Recognition of a ribonuclease P protein by a minibinder

The target was the protein component of ribonuclease P, the enzyme that trims the 5′ ends of precursor tRNAs, from an Armatimonadota bacterium.

Target sequence, possibly one domain of the protein: MLPAQLRLKRRSEFGRVYSKGRSYATDLIVVYVLPGRADGTTKIGFSVGKKLGGAVARNRVRRVLQEAAAPFAAKMKAGYSIVVAARAKAGQASFAAISAALGEAFSKLGVLNAGNS

Starting binder, 72 residues: QRYSEEELAERARELARELEEEGMESADIVHEIYDDIGKDVLDPTRERSLYSSDTLENIMLLAFGDEDAEDE

In silico complex, binder last:
């Protein structure tokens, strides 16, 4: 699970990322990234909309996303606000499929150190 | 039909209060606010948005810019 200090939580920050960030979509998730955080840190937030079901179903998907994202946190470039939004198919997806989708999106969006100079 | 940024910010605050009463977390509340004003965050093409990205950012800053979001 991601530590609380790495989680994006403020409503205005989610809004800015959605409105100004670059995005990459798979059939399971959409990932938004926005560089230039004033504090120089990278934070990751998770959104699971009402279409995923009731609160229990949505919290299960959110926890899976958080757990799948945690290994990537050590590999992230600094200064990014990141939001992972679940699409409906994520509710039926395996942990492995979600992990692969996150890796694809983070790589395509250029936020991982392992692929950079 | 367009509304001012201030009117949209007040609409966003009202929706947030309603969704908080339903127990929604802040990340999900922002998703629902964007849906309400015509931005589908699960379709990043943005072809159907009535509002520019600057306008959307201003609305959210006006509504929540100095608030701390709390998870409960």
């Amino acid at each position: 699970m991601l530590p609380a200090q790495l989680r994006l939580k403020r409503r205005s920050e989610f809004g800015r990322v959605y409105s100004k960030g670059r995005s990459y979509a798979t059939d399971l998730i959409v990932v938004y990234v926005l560089p230039g955080r004033a504090d120089g840190t990278t934070k990751i937030g998770f959104s699971v909309g009402k279409k995923l079901g009731g609160a229990v179903a949505r919290n299960r998907v959110r926890r899976v996303l958080q757990e799948a994202a945690a290994p990537f946190a050590a590999k992230m470039k600094a200064g990014y606000s990141i939001v992972v939004a679940a699409r409906a198919k994520a509710g039926q997806a395996s942990f492995a499929a979600i992990s692969a989708a996150l890796g694809e999106a983070f790589s395509k969006l250029g936020v991982l150190n392992a692929g950079n100079s | 039909q367009r509304y001012s940024e201030e009117e949209l910010a007040e609409r966003a605050r009202e929706l947030a209060r309603e969704l908080e009463e339903e127990g929604m977390e802040s990340a999900d509340i922002v998703h629902e606010i964007y849906d309400d004003i015509g931005k589908d965050v699960l379709d990043p093409t943005r072809e159907r948005s009535l509002y520019s990205s600057d306008t959307l950012e201003n609305i959210m800053l006006l509504a929540f810019g100095d608030e701390d979001a709390e998870d409960e």

The site was strongly basic. Target helices supplied R11, R16, K20, K50, R58 and R62, along with a less charged patch formed by F14, G15, Y18 and S19. Strands contributed S23, V30, Y32, S47 and A85, and loops added K9, R10, V48, G49 and R87.

All structures, and all effects on binding, were computed rather than measured. Each round applied replacements to the best design so far, called the parent.

Round 1. The binder bearing L19F+H31R+F64I was predicted to engage the target less tightly than the parent. In helix 2, R31 kept the histidine's hydrogen bond to target S47 but lay against target Y18 instead of G49. I64 still met target R11 and added S12, while F19 made no lasting contact. Binder D28 lost its salt bridge to target R58. An added positive charge may have suited this basic surface poorly, although its effect was not isolated.

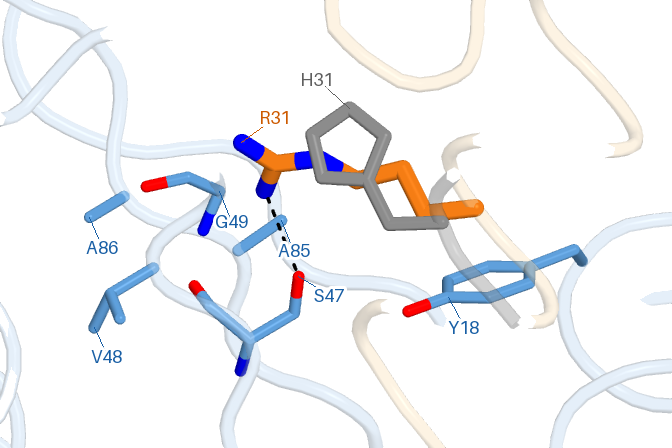
H31R near target Y18, S47 and G49, with the old side chain gray, the new one orange and target residues blue. Dashes in these pictures mark polar contacts in a single prediction; the text follows the consensus of the predictions, so the two can differ.

Round 2. Taken together, L19M+R46Y+D68S appeared to disfavor predicted binding strongly. The variant could not be placed reliably on the target. In the parent, L19 and R46 had little or no contact, whereas loop residue D68 formed a salt bridge with target R10. Serine could not supply that charge, which offered one possible explanation.

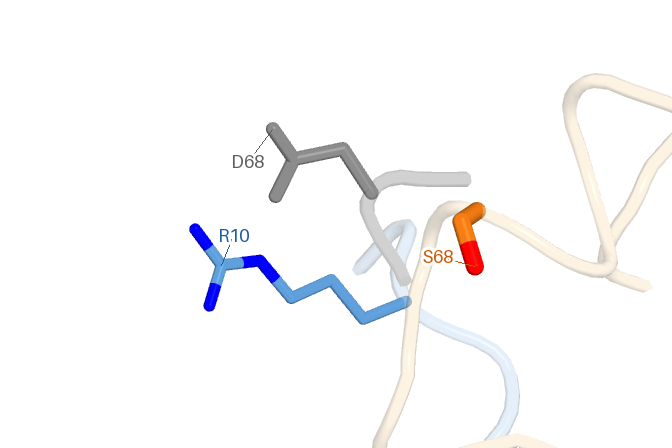
D68S beside target R10, with the variant laid onto the parent's pose.

Round 3. Of the parent and the E57G+E67D variant, the better predicted binder was the parent, by far. No dependable complex emerged. E57 in helix 3 had paired with target R16 and K20, while E67 had only grazed target R10 and R11. Glycine removed a side chain and tends to destabilize helices, and either effect could have contributed.

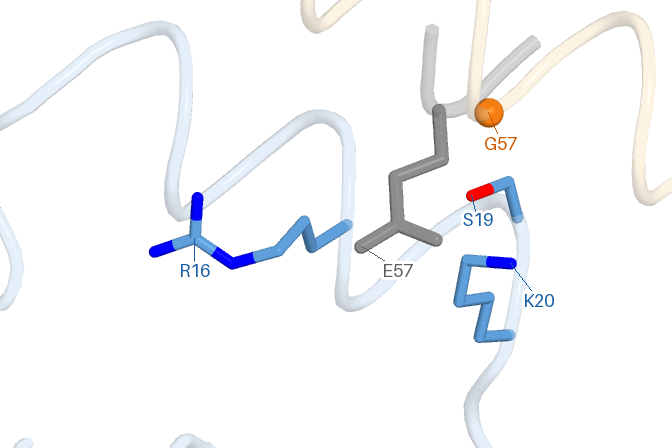
E57G with target R16, S19 and K20.

Round 4. With S26Y+I29Y+R46F, the modelled interaction was severely undermined, and the binder's position became uncertain. S26 in helix 2 had hydrogen-bonded to target R11, which nearby I29 only brushed, and R46 had no stable contact. Two bulky tyrosines may have crowded the approach to that arginine.

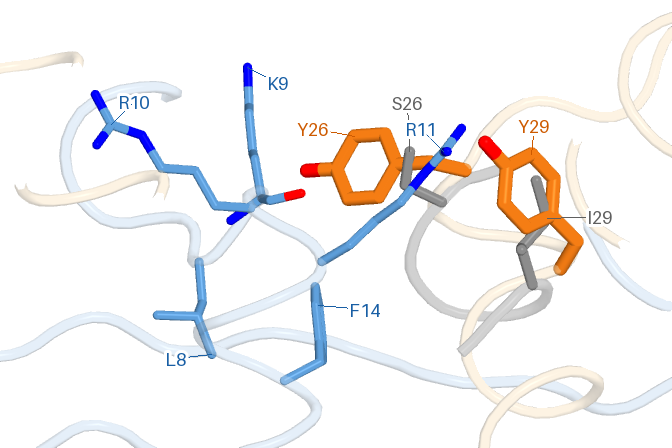
S26Y+I29Y near target K9, R10, R11 and F14, with the variant laid onto the parent's pose.

Round 5. Predicted engagement by the E32L+M60T+F64R variant waned sharply, leaving no credible arrangement to inspect. Binder E32 had hydrogen-bonded to the backbone of target K50, which a leucine side chain cannot do. In helix 3, M60 had covered target G15 and F64 had rested against target R11. The replacements shortened the first and made the second positive, so all three were plausible liabilities.

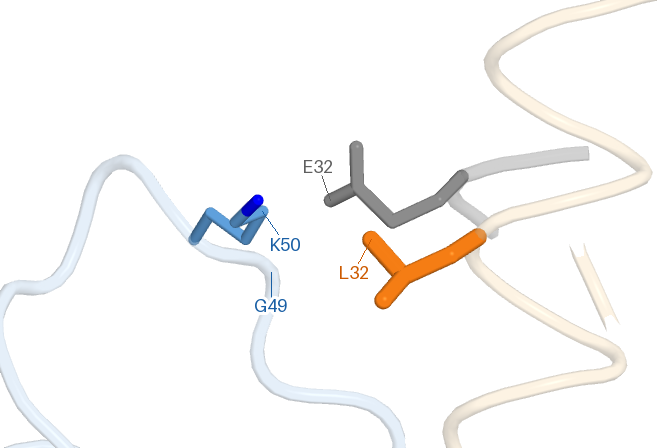
E32L beside target G49 and K50, with the variant laid onto the parent's pose.

Round 6. For E20I+E25L+L42V, predicted affinity went steeply down, and the binding mode was unresolved. Binder E20 and E25 had formed salt bridges with target R11 and R62, respectively, and loop residue L42 had leaned on target A85 and R87. Giving up charge pairing while shortening a nonpolar contact probably left the binder poorly anchored.

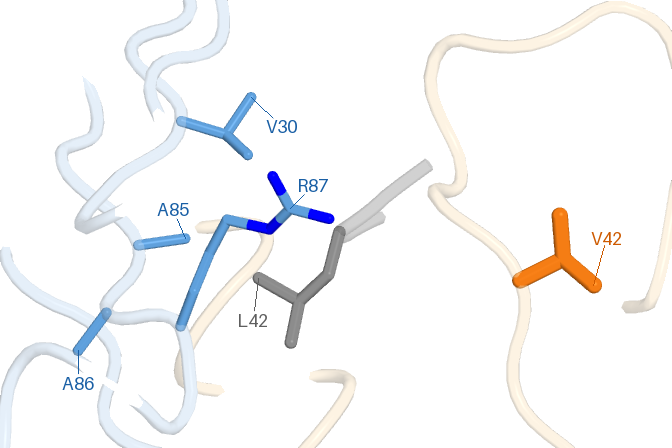
L42V near target A85, A86 and R87, with the variant laid onto the parent's pose.

Round 7. The binder bearing V41I+L42W was expected to engage the target less tightly than the parent. I41 retained valine's contacts with target Y18 and Y32, including the backbone hydrogen bond to Y32. The larger W42 reached target G49, K51 and A86 and made a backbone hydrogen bond to R87. However, binder D28 lost its pairing with target R58, and binder L56 left target S19. Extra bulk in the loop may have disturbed the fit elsewhere.

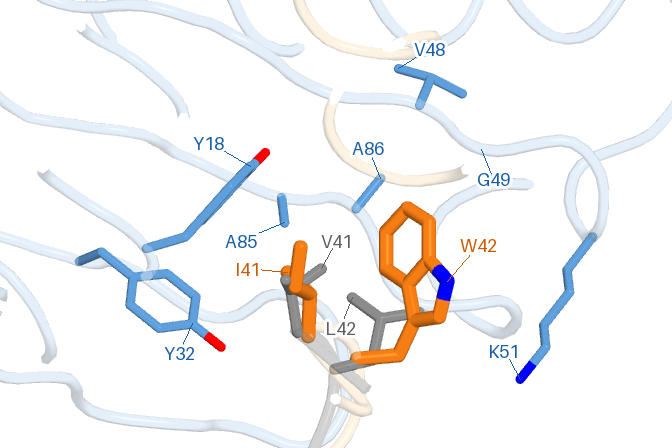
V41I+L42W among target Y18, Y32, G49, K51 and A86.

Round 8. As a set, M24F+D28E+S53D appeared binding-neutral in the prediction, and the parent was retained. F24 added target R58 to the existing contact with K50. E28 kept the bonds to target R62 and the V48 backbone but no longer paired with R58. D53 touched target S19 without reaching K20. Binder S26 and A27 gained hydrogen bonds while E22 and E32 lost polar links to target K50, so gains and losses may have cancelled.

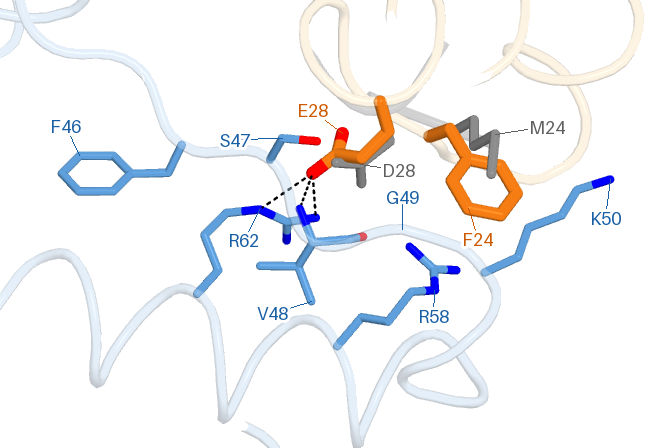
D28E+M24F near target V48, K50, R58 and R62.

Round 9. Between the parent and the I29T+P44L+S53D variant, the prediction heavily favored the parent. The variant found no well-defined seat. Binder P44 had fitted against target S23 and V30, and its ring may also have held the loop in shape. Since S53D had been tolerated in round 8 and I29 made only marginal contact, P44L was a reasonable but unproven suspect.

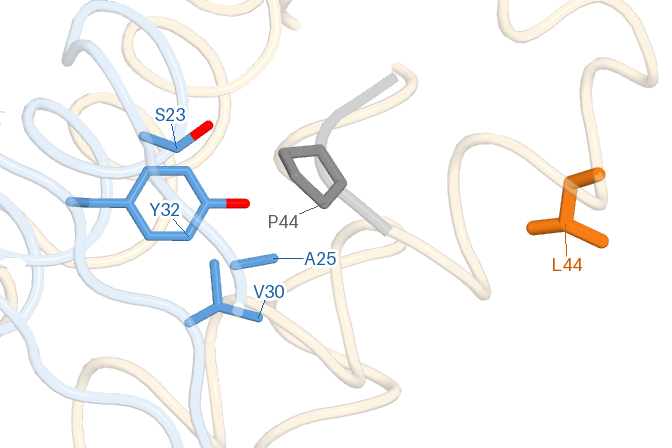
P44L near target S23, A25, V30 and Y32, with the variant laid onto the parent's pose.

Round 10. Owing to S26N+K39F, the modelled interaction was reinforced, and this variant became the parent. N26 kept the hydrogen bond to target R11, lay against that residue and added a hydrogen bond to the target K9 backbone. A compact amide seemed to fit where tyrosine may have been too large. F39 settled against target Y18, which lysine had scarcely reached, and removed a positive charge. Either replacement could have supplied the gain.

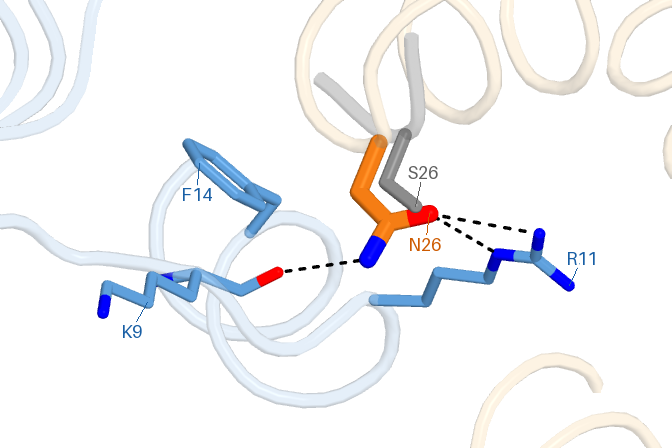
S26N with target K9, R11 and F14.

Round 11. Predicted engagement by the D28W+V41I variant waned. W28 preserved the hydrogen bond to the target V48 backbone and spread over G49 and K50, but gave up the salt bridges to R58 and R62. Binder E32 also lost hold of target K50. I41 again kept valine's contacts, suggesting that the missing acid mattered more, although V41I was never tested alone.

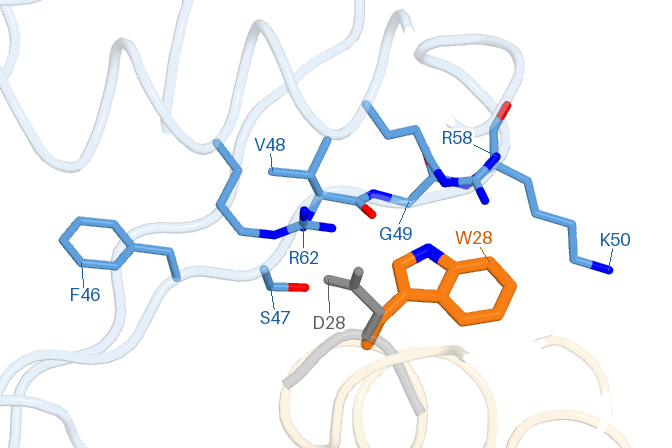
D28W among target V48, G49, K50, R58 and R62.

Round 12. With V30R+S53W, computed affinity dropped a long way, and no trustworthy complex was obtained. Binder V30 had nestled among target R11, F14 and Y18, where a long cation would probably face both crowding and repulsion. Tryptophan also added considerable bulk where binder S53 had adjoined target S19 and K20.

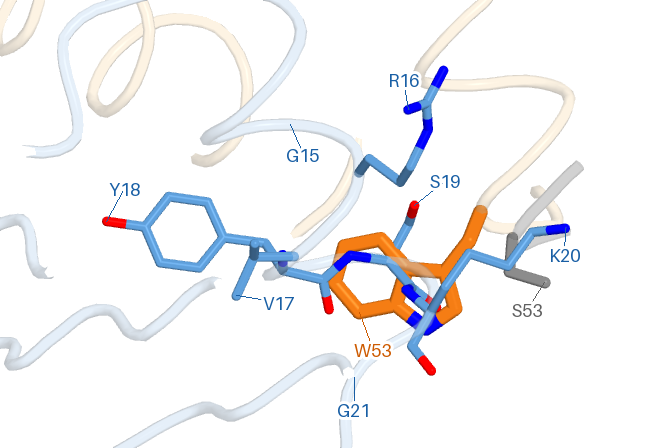
S53W near target R16, S19 and K20, with the variant laid onto the parent's pose.

Round 13. The binder bearing D28E+D35L+E57L was predicted to engage the target about as tightly as the parent, which stayed in place. E28 again paired with target R62 but not R58, and position 35 remained out of contact. L57 lay along target R16 and K20 without the former salt bridges. Contact with the aliphatic stems of those residues, unavailable to glycine in round 3, may have been enough.

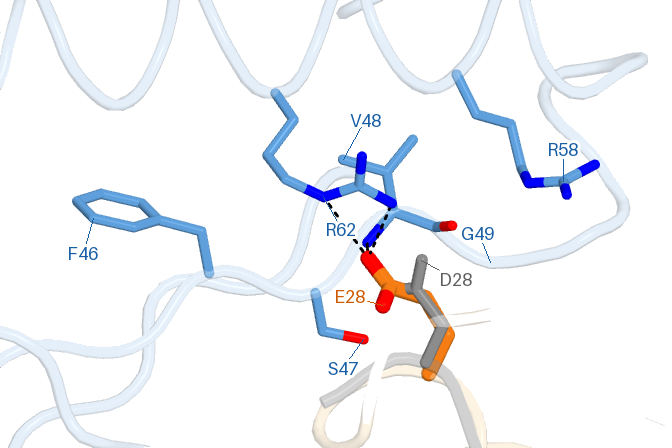
D28E near target S47, V48, R58 and R62.

Round 14. Taken on its own, Y34F appeared to favor binding in the prediction, and it was carried forward. This helix 2 ring still covered target G15 and Y18, but the hydrogen bond to the G15 backbone disappeared with the hydroxyl. The contacts alone did not explain the gain. Possibly that bond had not repaid the cost of removing water from the hydroxyl.

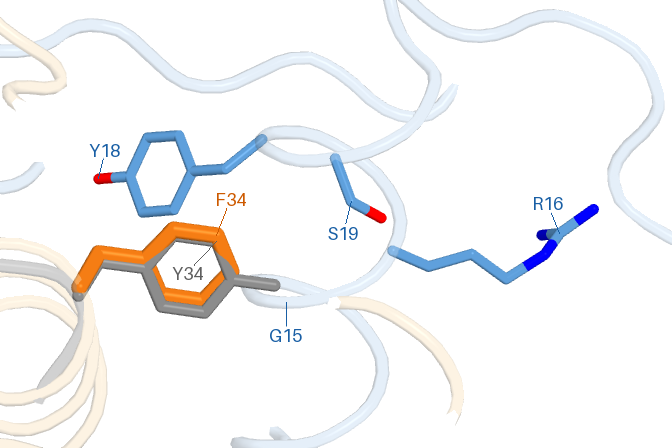
Y34F against target G15, Y18 and S19.

Round 15. Of the parent and the H31Q+E57D+E72Q variant, the better predicted binder was the variant, which became the new parent. Q31 kept the hydrogen bond to target S47 without the charge that arginine had brought in round 1, and binder A27 gained a backbone hydrogen bond to the same serine. D57 still touched target R16 and K20 but paired only with R16. Terminal Q72 gave up the salt bridge that E72 had made with target R10 in the parent. A better fit around target S47 may have outweighed these losses, but no replacement could be credited separately.

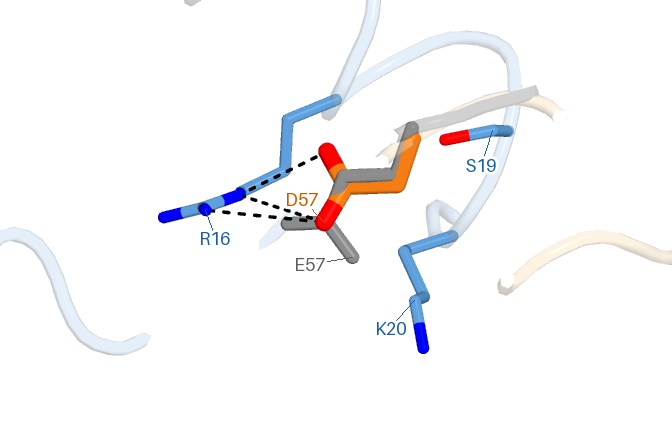
E57D with target R16, S19 and K20.

Round 16. With E25Q+S53D+L56I, the modelled interaction was undermined. Q25 still touched target R62 but could not form a salt bridge. D53 and I56 both met target S19, while binder F34 lost that contact and binder D57 no longer lay against target R16. Neutralizing E25 was a plausible cause, consistent with round 6, although the helix 3 changes may have contributed.

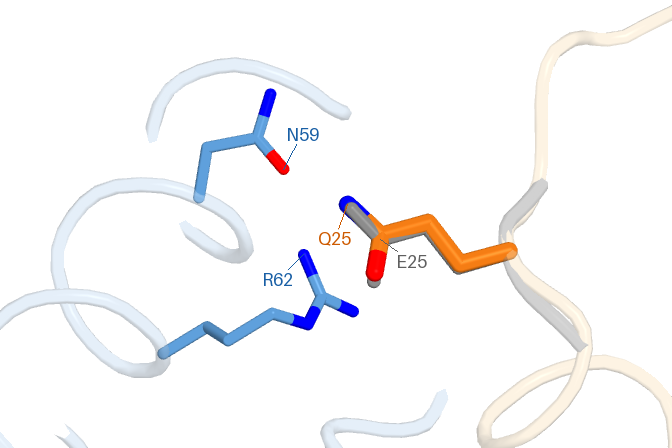
E25Q beside target N59 and R62.

Round 17. Predicted engagement by the D35E+S53P variant persisted essentially unchanged, and neither replacement was kept. Position 35 still had no regular partner, and P53, like the serine before it, only skimmed target S19 and K20. Both positions seemed peripheral enough to accept these side chains.

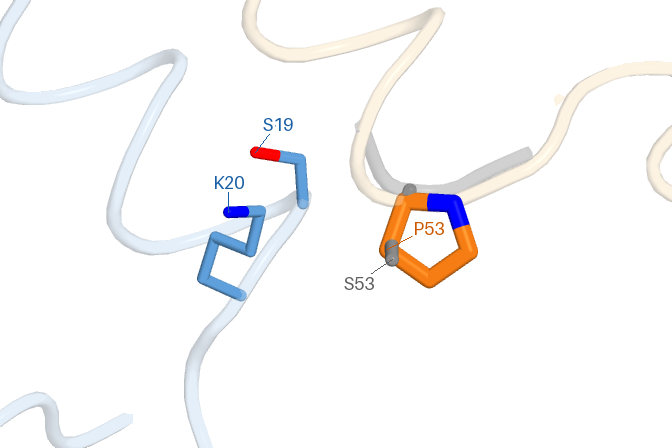
S53P near target S19 and K20.

The best design was that of round 15, carrying S26N+H31Q+Y34F+K39F+E57D+E72Q. It was predicted to bind far better than the starting binder, with a confidently modelled interface.

Final binder: QRYSEEELAERARELARELEEEGMENADIVQEIFDDIGFDVLDPTRERSLYSSDTLDNIMLLAFGDEDAEDQ

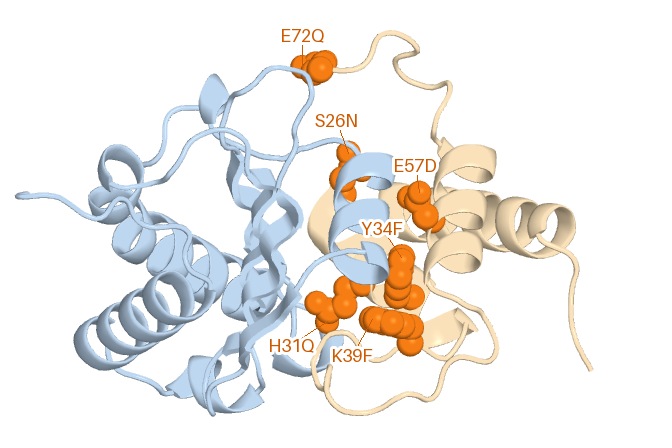
The final complex, with the target pale blue, the binder pale orange and side chains that differ from the start as orange spheres.

Overall, the predictions favored a nonpolar center bordered by well-placed acids. Binder V30, F34, V41 and M60 covered the region around target F14, G15 and Y18, with L42 and P44 on the strands and F64 against R11. Compact amides at binder positions 26 and 31 suited the target K9 backbone and S47. Among the acids, binder E20 and E67 met target R11, E25 and D28 met R62, D28 also met R58, E22 and E32 met K50, and D54 and D57 met K20 and R16, respectively. Not every charge was needed, since leucine at 57 and glutamine at 72 were accommodated.

The predictions disfavored variants with arginine at binder positions 30, 31 or 64, large aromatics at 26, 28, 42 or 53, glycine at 57, leucine at 44, or no acid at 25 or 28. These cautions all came from combined replacements. Only the preference for phenylalanine over tyrosine at position 34 was isolated.